# Shaping a nanobody against a DUF2007 domain

The target is a DUF2007 domain-containing protein from Prolixibacteraceae: MNDHGKIVELYSGDEVTIQHLKQELEAAGIATMLKDGFNQGNAAGFVGGTPSVVELLVNEKDLLRAQEILKTIQGA

The starting nanobody is: QVQLQESGGGTVQPGGSLKLSCSAAPEIARLFSIMGWFRQAPGQEREFVAGIILLGGKTYYADSVKGRFTISRDNAMNAVYLQMNSVKAEDTAVYYCAARYSLTPSPRPEKYNYWGQGTQVTVSS

The two are predicted to dock like this:
């Protein structure tokens, strides 16, 4: 990816979880932004999903690093 | 734009089965956290069918297909599949593969970053 200005969603969830992830990403040198989201629990089969309240955004240039960090936190 | 390639569409009788495939080039597939399937029948909005979180393989389904359709992935091929069993006339639609960067599942089409061109599934009565 060569688009240095594009901001993309990395994760969405409740504010407490988002603030924790934001702090972890920023400690790794990744700038983040927050945006109010919408609830997304209505599709059938979203067992255990929480409604998205806040979106955690990163610059696309940092997307791969940010995803790897979150995967390590969430499922490593 | 990243290209996803669907295949496997066609005509199937009610009660029958069909398997759809979707693939992406390995270098672009590393960007995806979630892949899924949507469908659109004439005169209707594009609707969520099934999704899979690539890390860990957790799956999600629309109520209308739960128990009949199964989404799966091939880790080696960067591909996902939709096994359609016990098909009904209302399953007739163009089926689209979609992918998103976010690690959070969504049933909303506007949240997906990449789309295939679609493959027609027709359930003949």
């Amino acid at each position: 990816m060569n688009d240095h200005g594009k901001i993309v969603e990395l994760y969405s969830g409740d504010e407490v979880t988002i603030q924790h992830l934001k702090q972890e990403l920023e400690a790794a040198g990744i700038a983040t932004m927050l945006k109010d989201g919408f609830n997304q629990g209505n599709a059938a089969g979203f067992v255990g999903g929480t409604p998205s309240v806040v979106e955690l955004l990163v610059n696309e240039k940092d997307l791969l690093r940010a995803q790897e960090i979150l995967k390590t936190i969430q499922g490593a | 734009q990243v290209q996803l390639q669907e295949s496997g569409g066609g005509t199937v009788q009610p009660g029958g089965s069909l398997k759809l495939s979707c693939s992406a080039a390995p270098e672009i597939a590393r960007l995806f956290s979630i892949m899924g399937w949507f469908r659109q029948a004439p005169g209707q909005e594009r609707e969520f069918v099934a999704g899979i979180i690539l890390l860990g393989g957790k799956t999600y389904y629309a109520d209308s297909v739960k128990g009949r359709f199964t989404i799966s992935r091939d880790n080696a091929m960067n591909a996902v599949y939709l096994q359609m069993n016990s098909v009904k006339a209302e399953d007739t639609a163009v089926y689209y593969c979609a992918a998103r960067y976010s690690l959070t599942p969504s049933p909303r089409p506007e949240k997906y970053n990449y789309w295939g061109q679609g493959t027609q599934v027709t359930v003949s009565s």

The site combines a target strand, including Val8 to Ser12, with a helical face bearing Glu60, Leu63, Leu64, Gln67, Leu70 and Lys71. The nanobody's CDR3 loop meets both, while CDR1 lies against the helix. All structures and binding outcomes here are computational estimates, and none has been measured.

Numbering is sequential along each chain, without an antibody scheme. Mutated residues belong to the binder, and the partners they touch belong to the target.

## CDR3 along the strand

The first mutant has isoleucine in place of Tyr60, which rests on target Gly45 and Phe46, and leucine in place of Tyr101, which touches Val8 and Leu63 and hydrogen-bonds to Glu60. The pair is expected to make little difference and is not kept. Ile60 retains Phe46, while Leu101 retains Leu63 and a backbone hydrogen bond to Gln67, suggesting that the lost contacts are dispensable here.

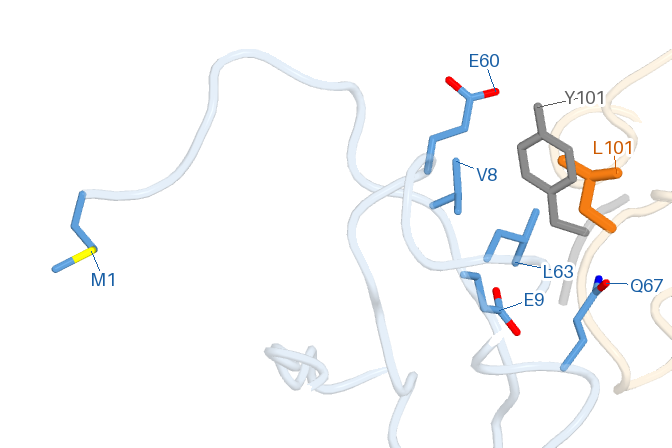
Leucine (orange) in place of Tyr101 (gray), with target Val8, Glu60, Leu63 and Gln67 in blue. These views use one predicted model apiece and draw its polar contacts as dashes; the text counts only contacts that most of the models share.

Next comes serine in place of Thr104, which hydrogen-bonds to the backbone of target Ser12. Predicted binding is about the same, so the starting design stays. Serine preserves the bond, and threonine's methyl group seems to add little.

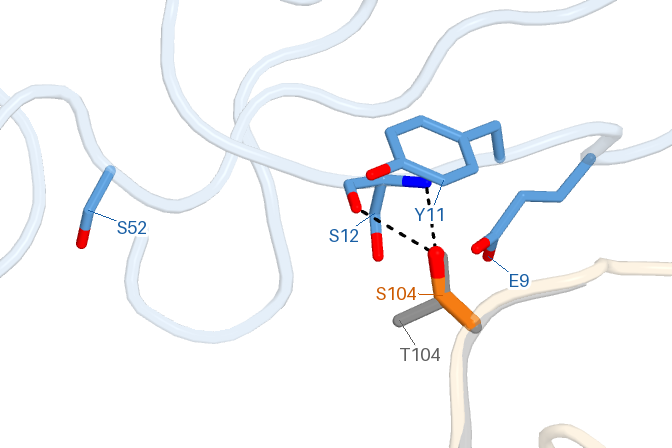
Serine in place of Thr104, with target Glu9, Tyr11 and Ser12.

Binder Arg100 and Lys111 form salt bridges with target Glu9 and Glu55, respectively. A mutant with lysine in place of Arg100, phenylalanine in place of Tyr101 and arginine in place of Lys111 is expected to hurt binding and is dropped. It cannot be placed reliably on the target. The bridges may depend on reach as well as charge, but no single mutation can be blamed.

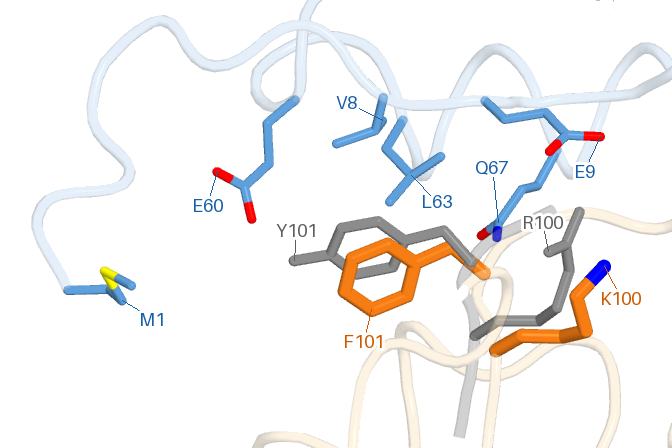
Phenylalanine in place of Tyr101 and lysine in place of Arg100, with target Val8, Glu9, Glu60 and Leu63.

## CDR1 at the helix, CDR3 beside target Ser12

Binder Leu31 hydrogen-bonds to target Gln67 through its backbone. Arginine in place of Leu31 is paired with asparagine in place of Ser106, which grazes Phe46. Together they are expected to help, and this becomes the best design so far. Arg31 keeps the backbone bond, lies along Leu63 and Leu64, and forms a salt bridge with Glu60, while Asn106 only brushes the target. Arginine's long, positively tipped chain suits a hydrophobic patch beside an acid, although its effect is not isolated.

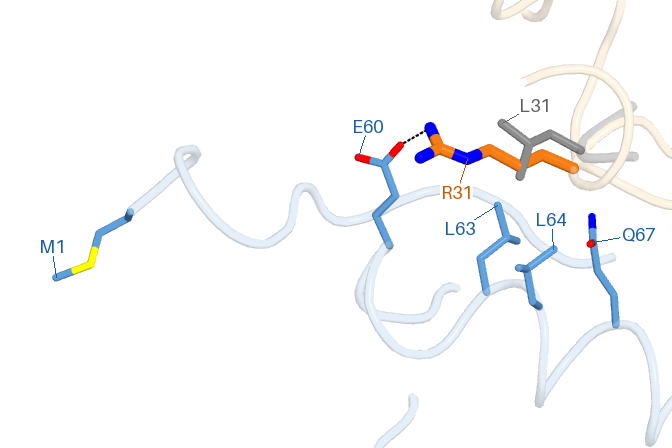
Arginine in place of Leu31, with target Glu60, Leu63, Leu64 and Gln67.

The following mutant has asparagine in place of Ser33, another hydrogen-bond partner of target Gln67. It is expected to hurt badly and is discarded. No dependable complex emerges, perhaps because the longer side chain fits poorly in this version of the loop.

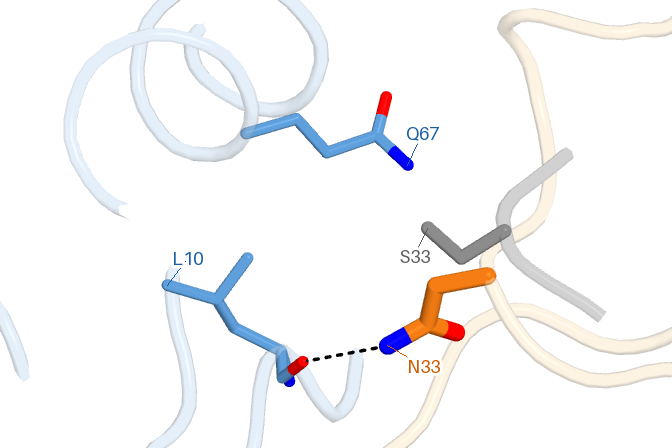
Asparagine in place of Ser33, with target Leu10 and Gln67.

Isoleucine in place of Thr104 alters the residue bonded to target Ser12. A large loss of binding is predicted, so threonine stays. The mutant's placement is uncertain, but a bulkier nonpolar group may crowd the strand.

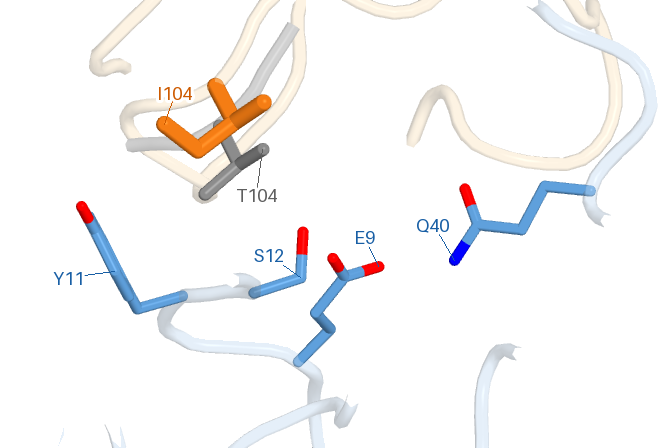
Isoleucine in place of Thr104, with target Glu9, Tyr11 and Ser12.

Isoleucine in place of Phe32, which has no stable target contact, is now combined with asparagine in place of Ser33 and serine in place of Thr104. The combination is expected to help, and all three are carried forward. Asn33 hydrogen-bonds to Lys71 instead of Gln67. Ser104 keeps the Ser12 bond and nestles against Tyr11 and Ser12, while binder Pro105 leaves Phe46. Since Asn33 alone is unfavorable and Ser104 alone was neutral earlier, context seems to matter. Ile32 may let the loop accommodate its new neighbor.

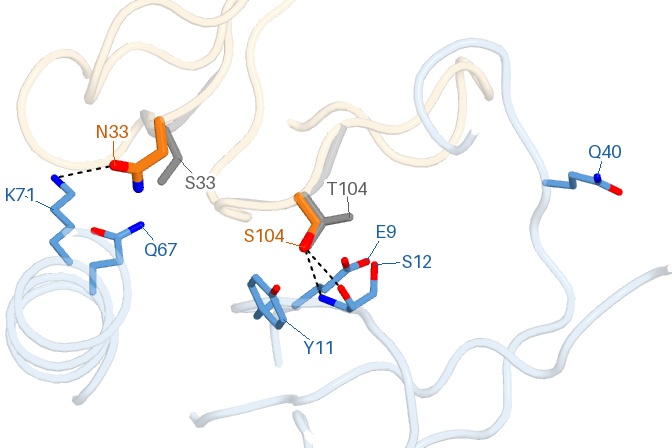
Serine in place of Thr104 and asparagine in place of Ser33, with target Tyr11, Ser12, Gln67 and Lys71.

Another mutant carries isoleucine in place of Arg30, which touches target Leu64, and valine in place of Ser104. No appreciable change is expected, and neither is retained. Ile30 still touches Leu64. Val104 sits against Tyr11 and Ser12 without the hydrogen bond, and binder Leu103 gains contact with Tyr11. Small size may therefore matter more at 104 than a hydroxyl.

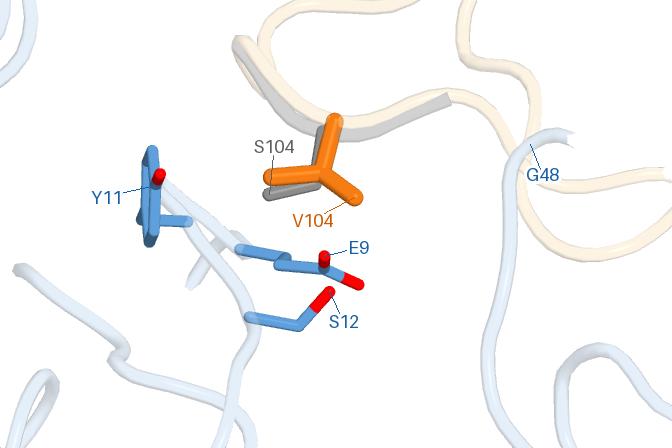
Valine in place of Ser104, with target Glu9, Tyr11 and Ser12.

## The center of CDR3 and its flanks

Binder Ser102 hydrogen-bonds to target Glu9 and the backbone of Leu10. Glycine in place of Ser102, together with tyrosine in place of Ser104, is expected to hurt severely and is rejected. The model finds no convincing arrangement. Glycine removes a bonding hydroxyl and tyrosine adds bulk, and either could disturb the fit along the strand.

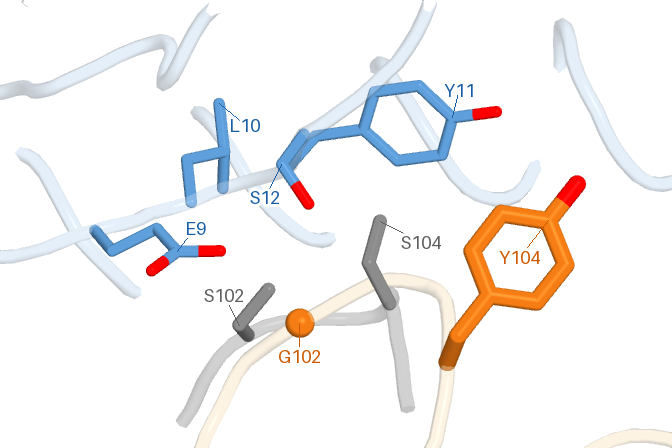
Glycine in place of Ser102 and tyrosine in place of Ser104, laid onto the earlier design's pose, with target Glu9 to Ser12.

Phenylalanine in place of Pro105 changes a residue that now lacks a steady target partner. This mutation is expected to help and joins the best design so far. Phe105 has no steady partner either, so contacts do not explain the gain.

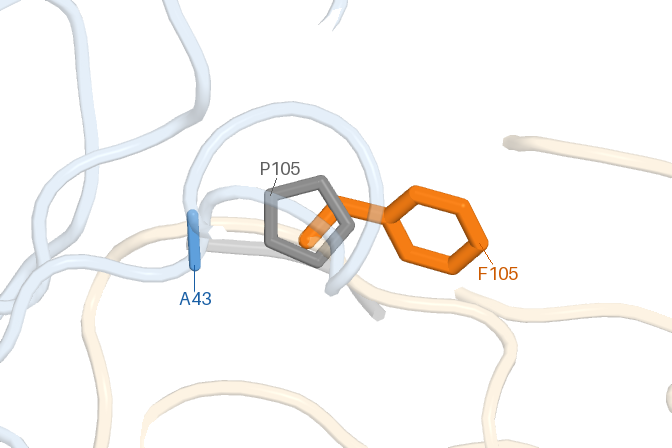
Phenylalanine in place of Pro105, with target Ala43.

The next mutant puts lysine in place of Tyr101, over target Val8 and Leu63, and leucine in place of Ser104, beside Tyr11 and Ser12. Predicted binding falls sharply, and both are set aside. With no trustworthy structure, a charge on the hydrophobic patch and crowding at 104 are both plausible causes.

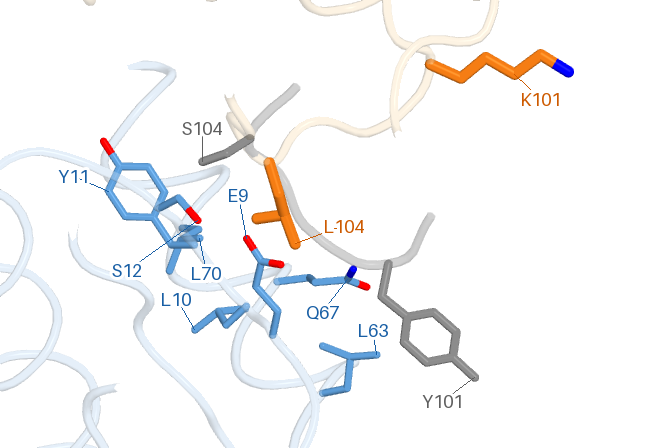
Leucine in place of Ser104 and lysine in place of Tyr101, with target Tyr11, Ser12, Leu63 and Gln67.

Binder Leu103 pairs its backbone with that of target Leu10 and leans on Leu70 and Lys71. Isoleucine in place of Leu103 is tried with phenylalanine in place of Tyr101 and methionine in place of Arg31, the partner of Glu60. The trio is expected to hurt greatly and is not adopted. Phe101 preserves tyrosine's contacts, but Met31 loses the salt bridge and Leu64, and Ile103 trades Lys71 for Tyr11. A looser hold on the helix is a likely cause.

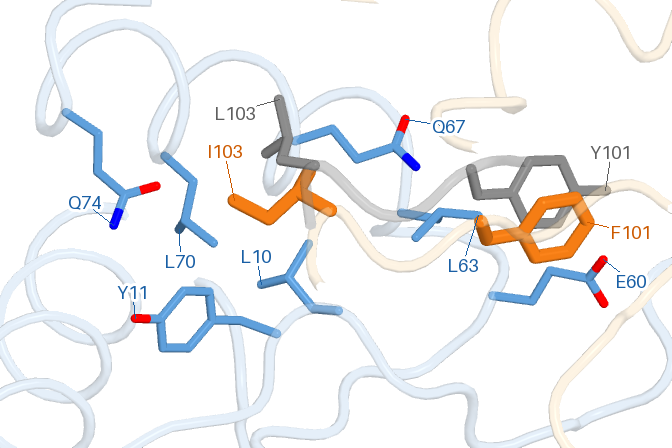
Phenylalanine in place of Tyr101 and isoleucine in place of Leu103, with target Leu10, Tyr11, Leu63 and Leu70.

Glutamine then goes in place of each of Arg30, Tyr101 and Lys111. The first two touch the target's hydrophobic surface, while Lys111 bridges to Glu55 near the like charge of target Lys35. This mutant is expected to hurt heavily and is abandoned. Gln30 only skims the helix, Gln101 loses Val8, and Gln111 loses the bridge. These losses apparently outweigh any relief of repulsion.

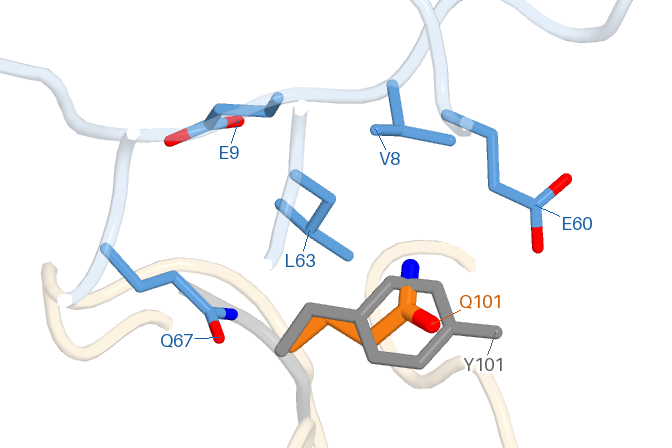
Glutamine in place of Tyr101, with target Val8, Leu63 and Gln67.

## Around target Gln67 and Lys71

Valine in place of Ile34 trims a residue with no lasting target contact. It is expected to help and is kept. Val34 makes no lasting contact either, but binder Leu103 now also touches Gln67, which suggests an indirect adjustment of the loops.

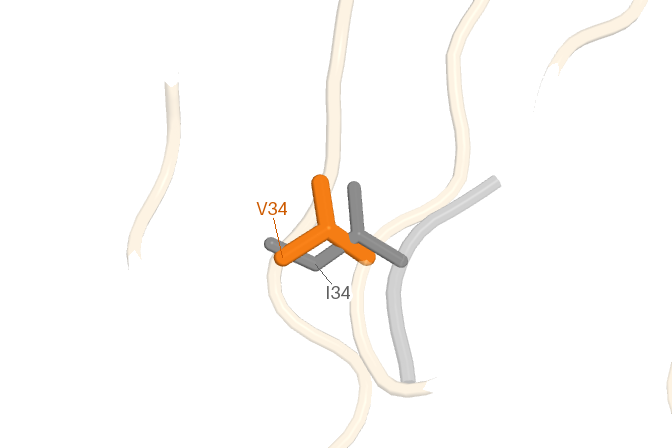
Valine in place of Ile34, with no target residue near enough to draw.

Tyrosine in place of Asn33 replaces the hydrogen-bond partner of target Lys71. The mutation is expected to hurt, so asparagine remains. The ring lies against Gln67 and Lys71, but the hydrogen bond disappears and binder Leu103 loses Lys71. The added surface seems a poor exchange.

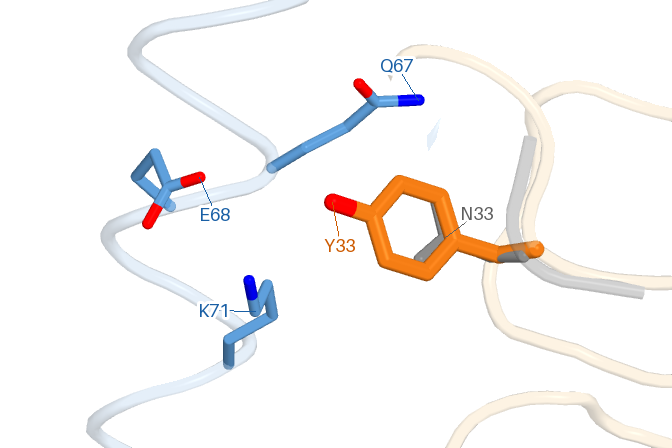
Tyrosine in place of Asn33, with target Gln67, Glu68 and Lys71.

Phenylalanine in place of Tyr101 returns, alongside valine in place of Leu103, which touches target Gln67, Leu70 and Lys71. The pair is expected to hurt a great deal and is dropped. Phe101 again preserves its contacts. Val103 keeps the backbone bond but gives up the helix for Tyr11, probably because a short side chain branched near the backbone lacks leucine's reach. The missing hydroxyl at 101 could also contribute.

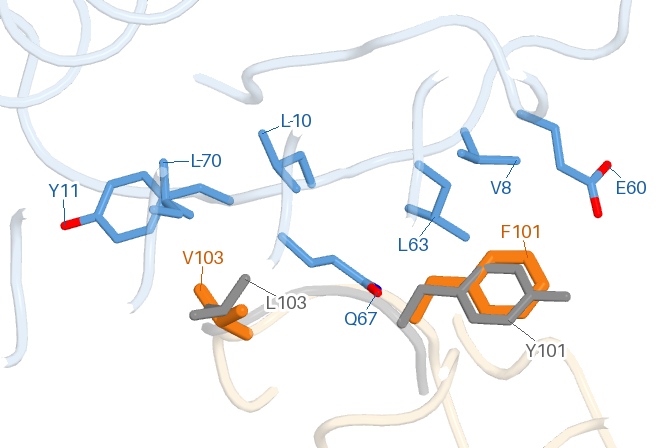
Phenylalanine in place of Tyr101 and valine in place of Leu103, with target Val8, Tyr11, Gln67 and Leu70.

## The whole interface

The best design overall carries Arg31, Ile32, Asn33, Val34, Ser104, Phe105 and Asn106. Its interface is confidently modelled, and it is predicted to bind far better than the starting nanobody.

Its sequence is: QVQLQESGGGTVQPGGSLKLSCSAAPEIARRINVMGWFRQAPGQEREFVAGIILLGGKTYYADSVKGRFTISRDNAMNAVYLQMNSVKAEDTAVYYCAARYSLSFNPRPEKYNYWGQGTQVTVSS

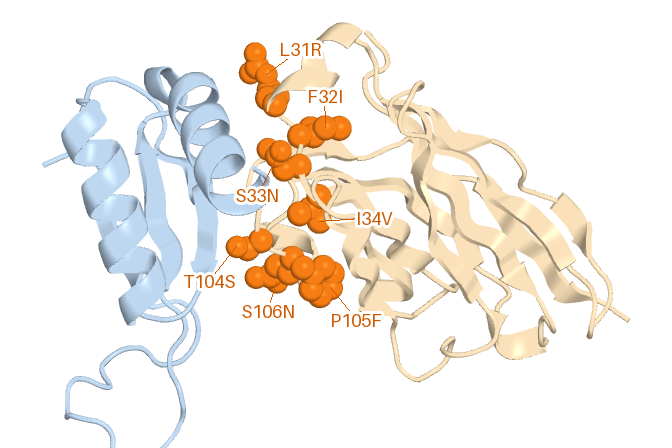
The final complex, with the target pale blue, the binder pale orange and the changed side chains as orange spheres.

The predictions favor a binder that holds strand and helix together. In CDR3, that means a large, mostly nonpolar residue at 101 over target Val8 and Leu63, serine at 102 bonding to Glu9 and Leu10, leucine at 103 reaching the helix, and a small residue at 104. Binder Arg31, Arg100 and Lys111 supply positive charges for target Glu60, Glu9 and Glu55, respectively. Binder Leu55 and Asn33 meet target Lys71, though asparagine is favored only with its accompanying mutations.

The predictions disfavor bulk at 104 and tyrosine at 33. On the evidence of combined mutations, they also argue against glycine at 102, isoleucine or valine at 103, lysine or glutamine at 101, and giving up the salt bridges.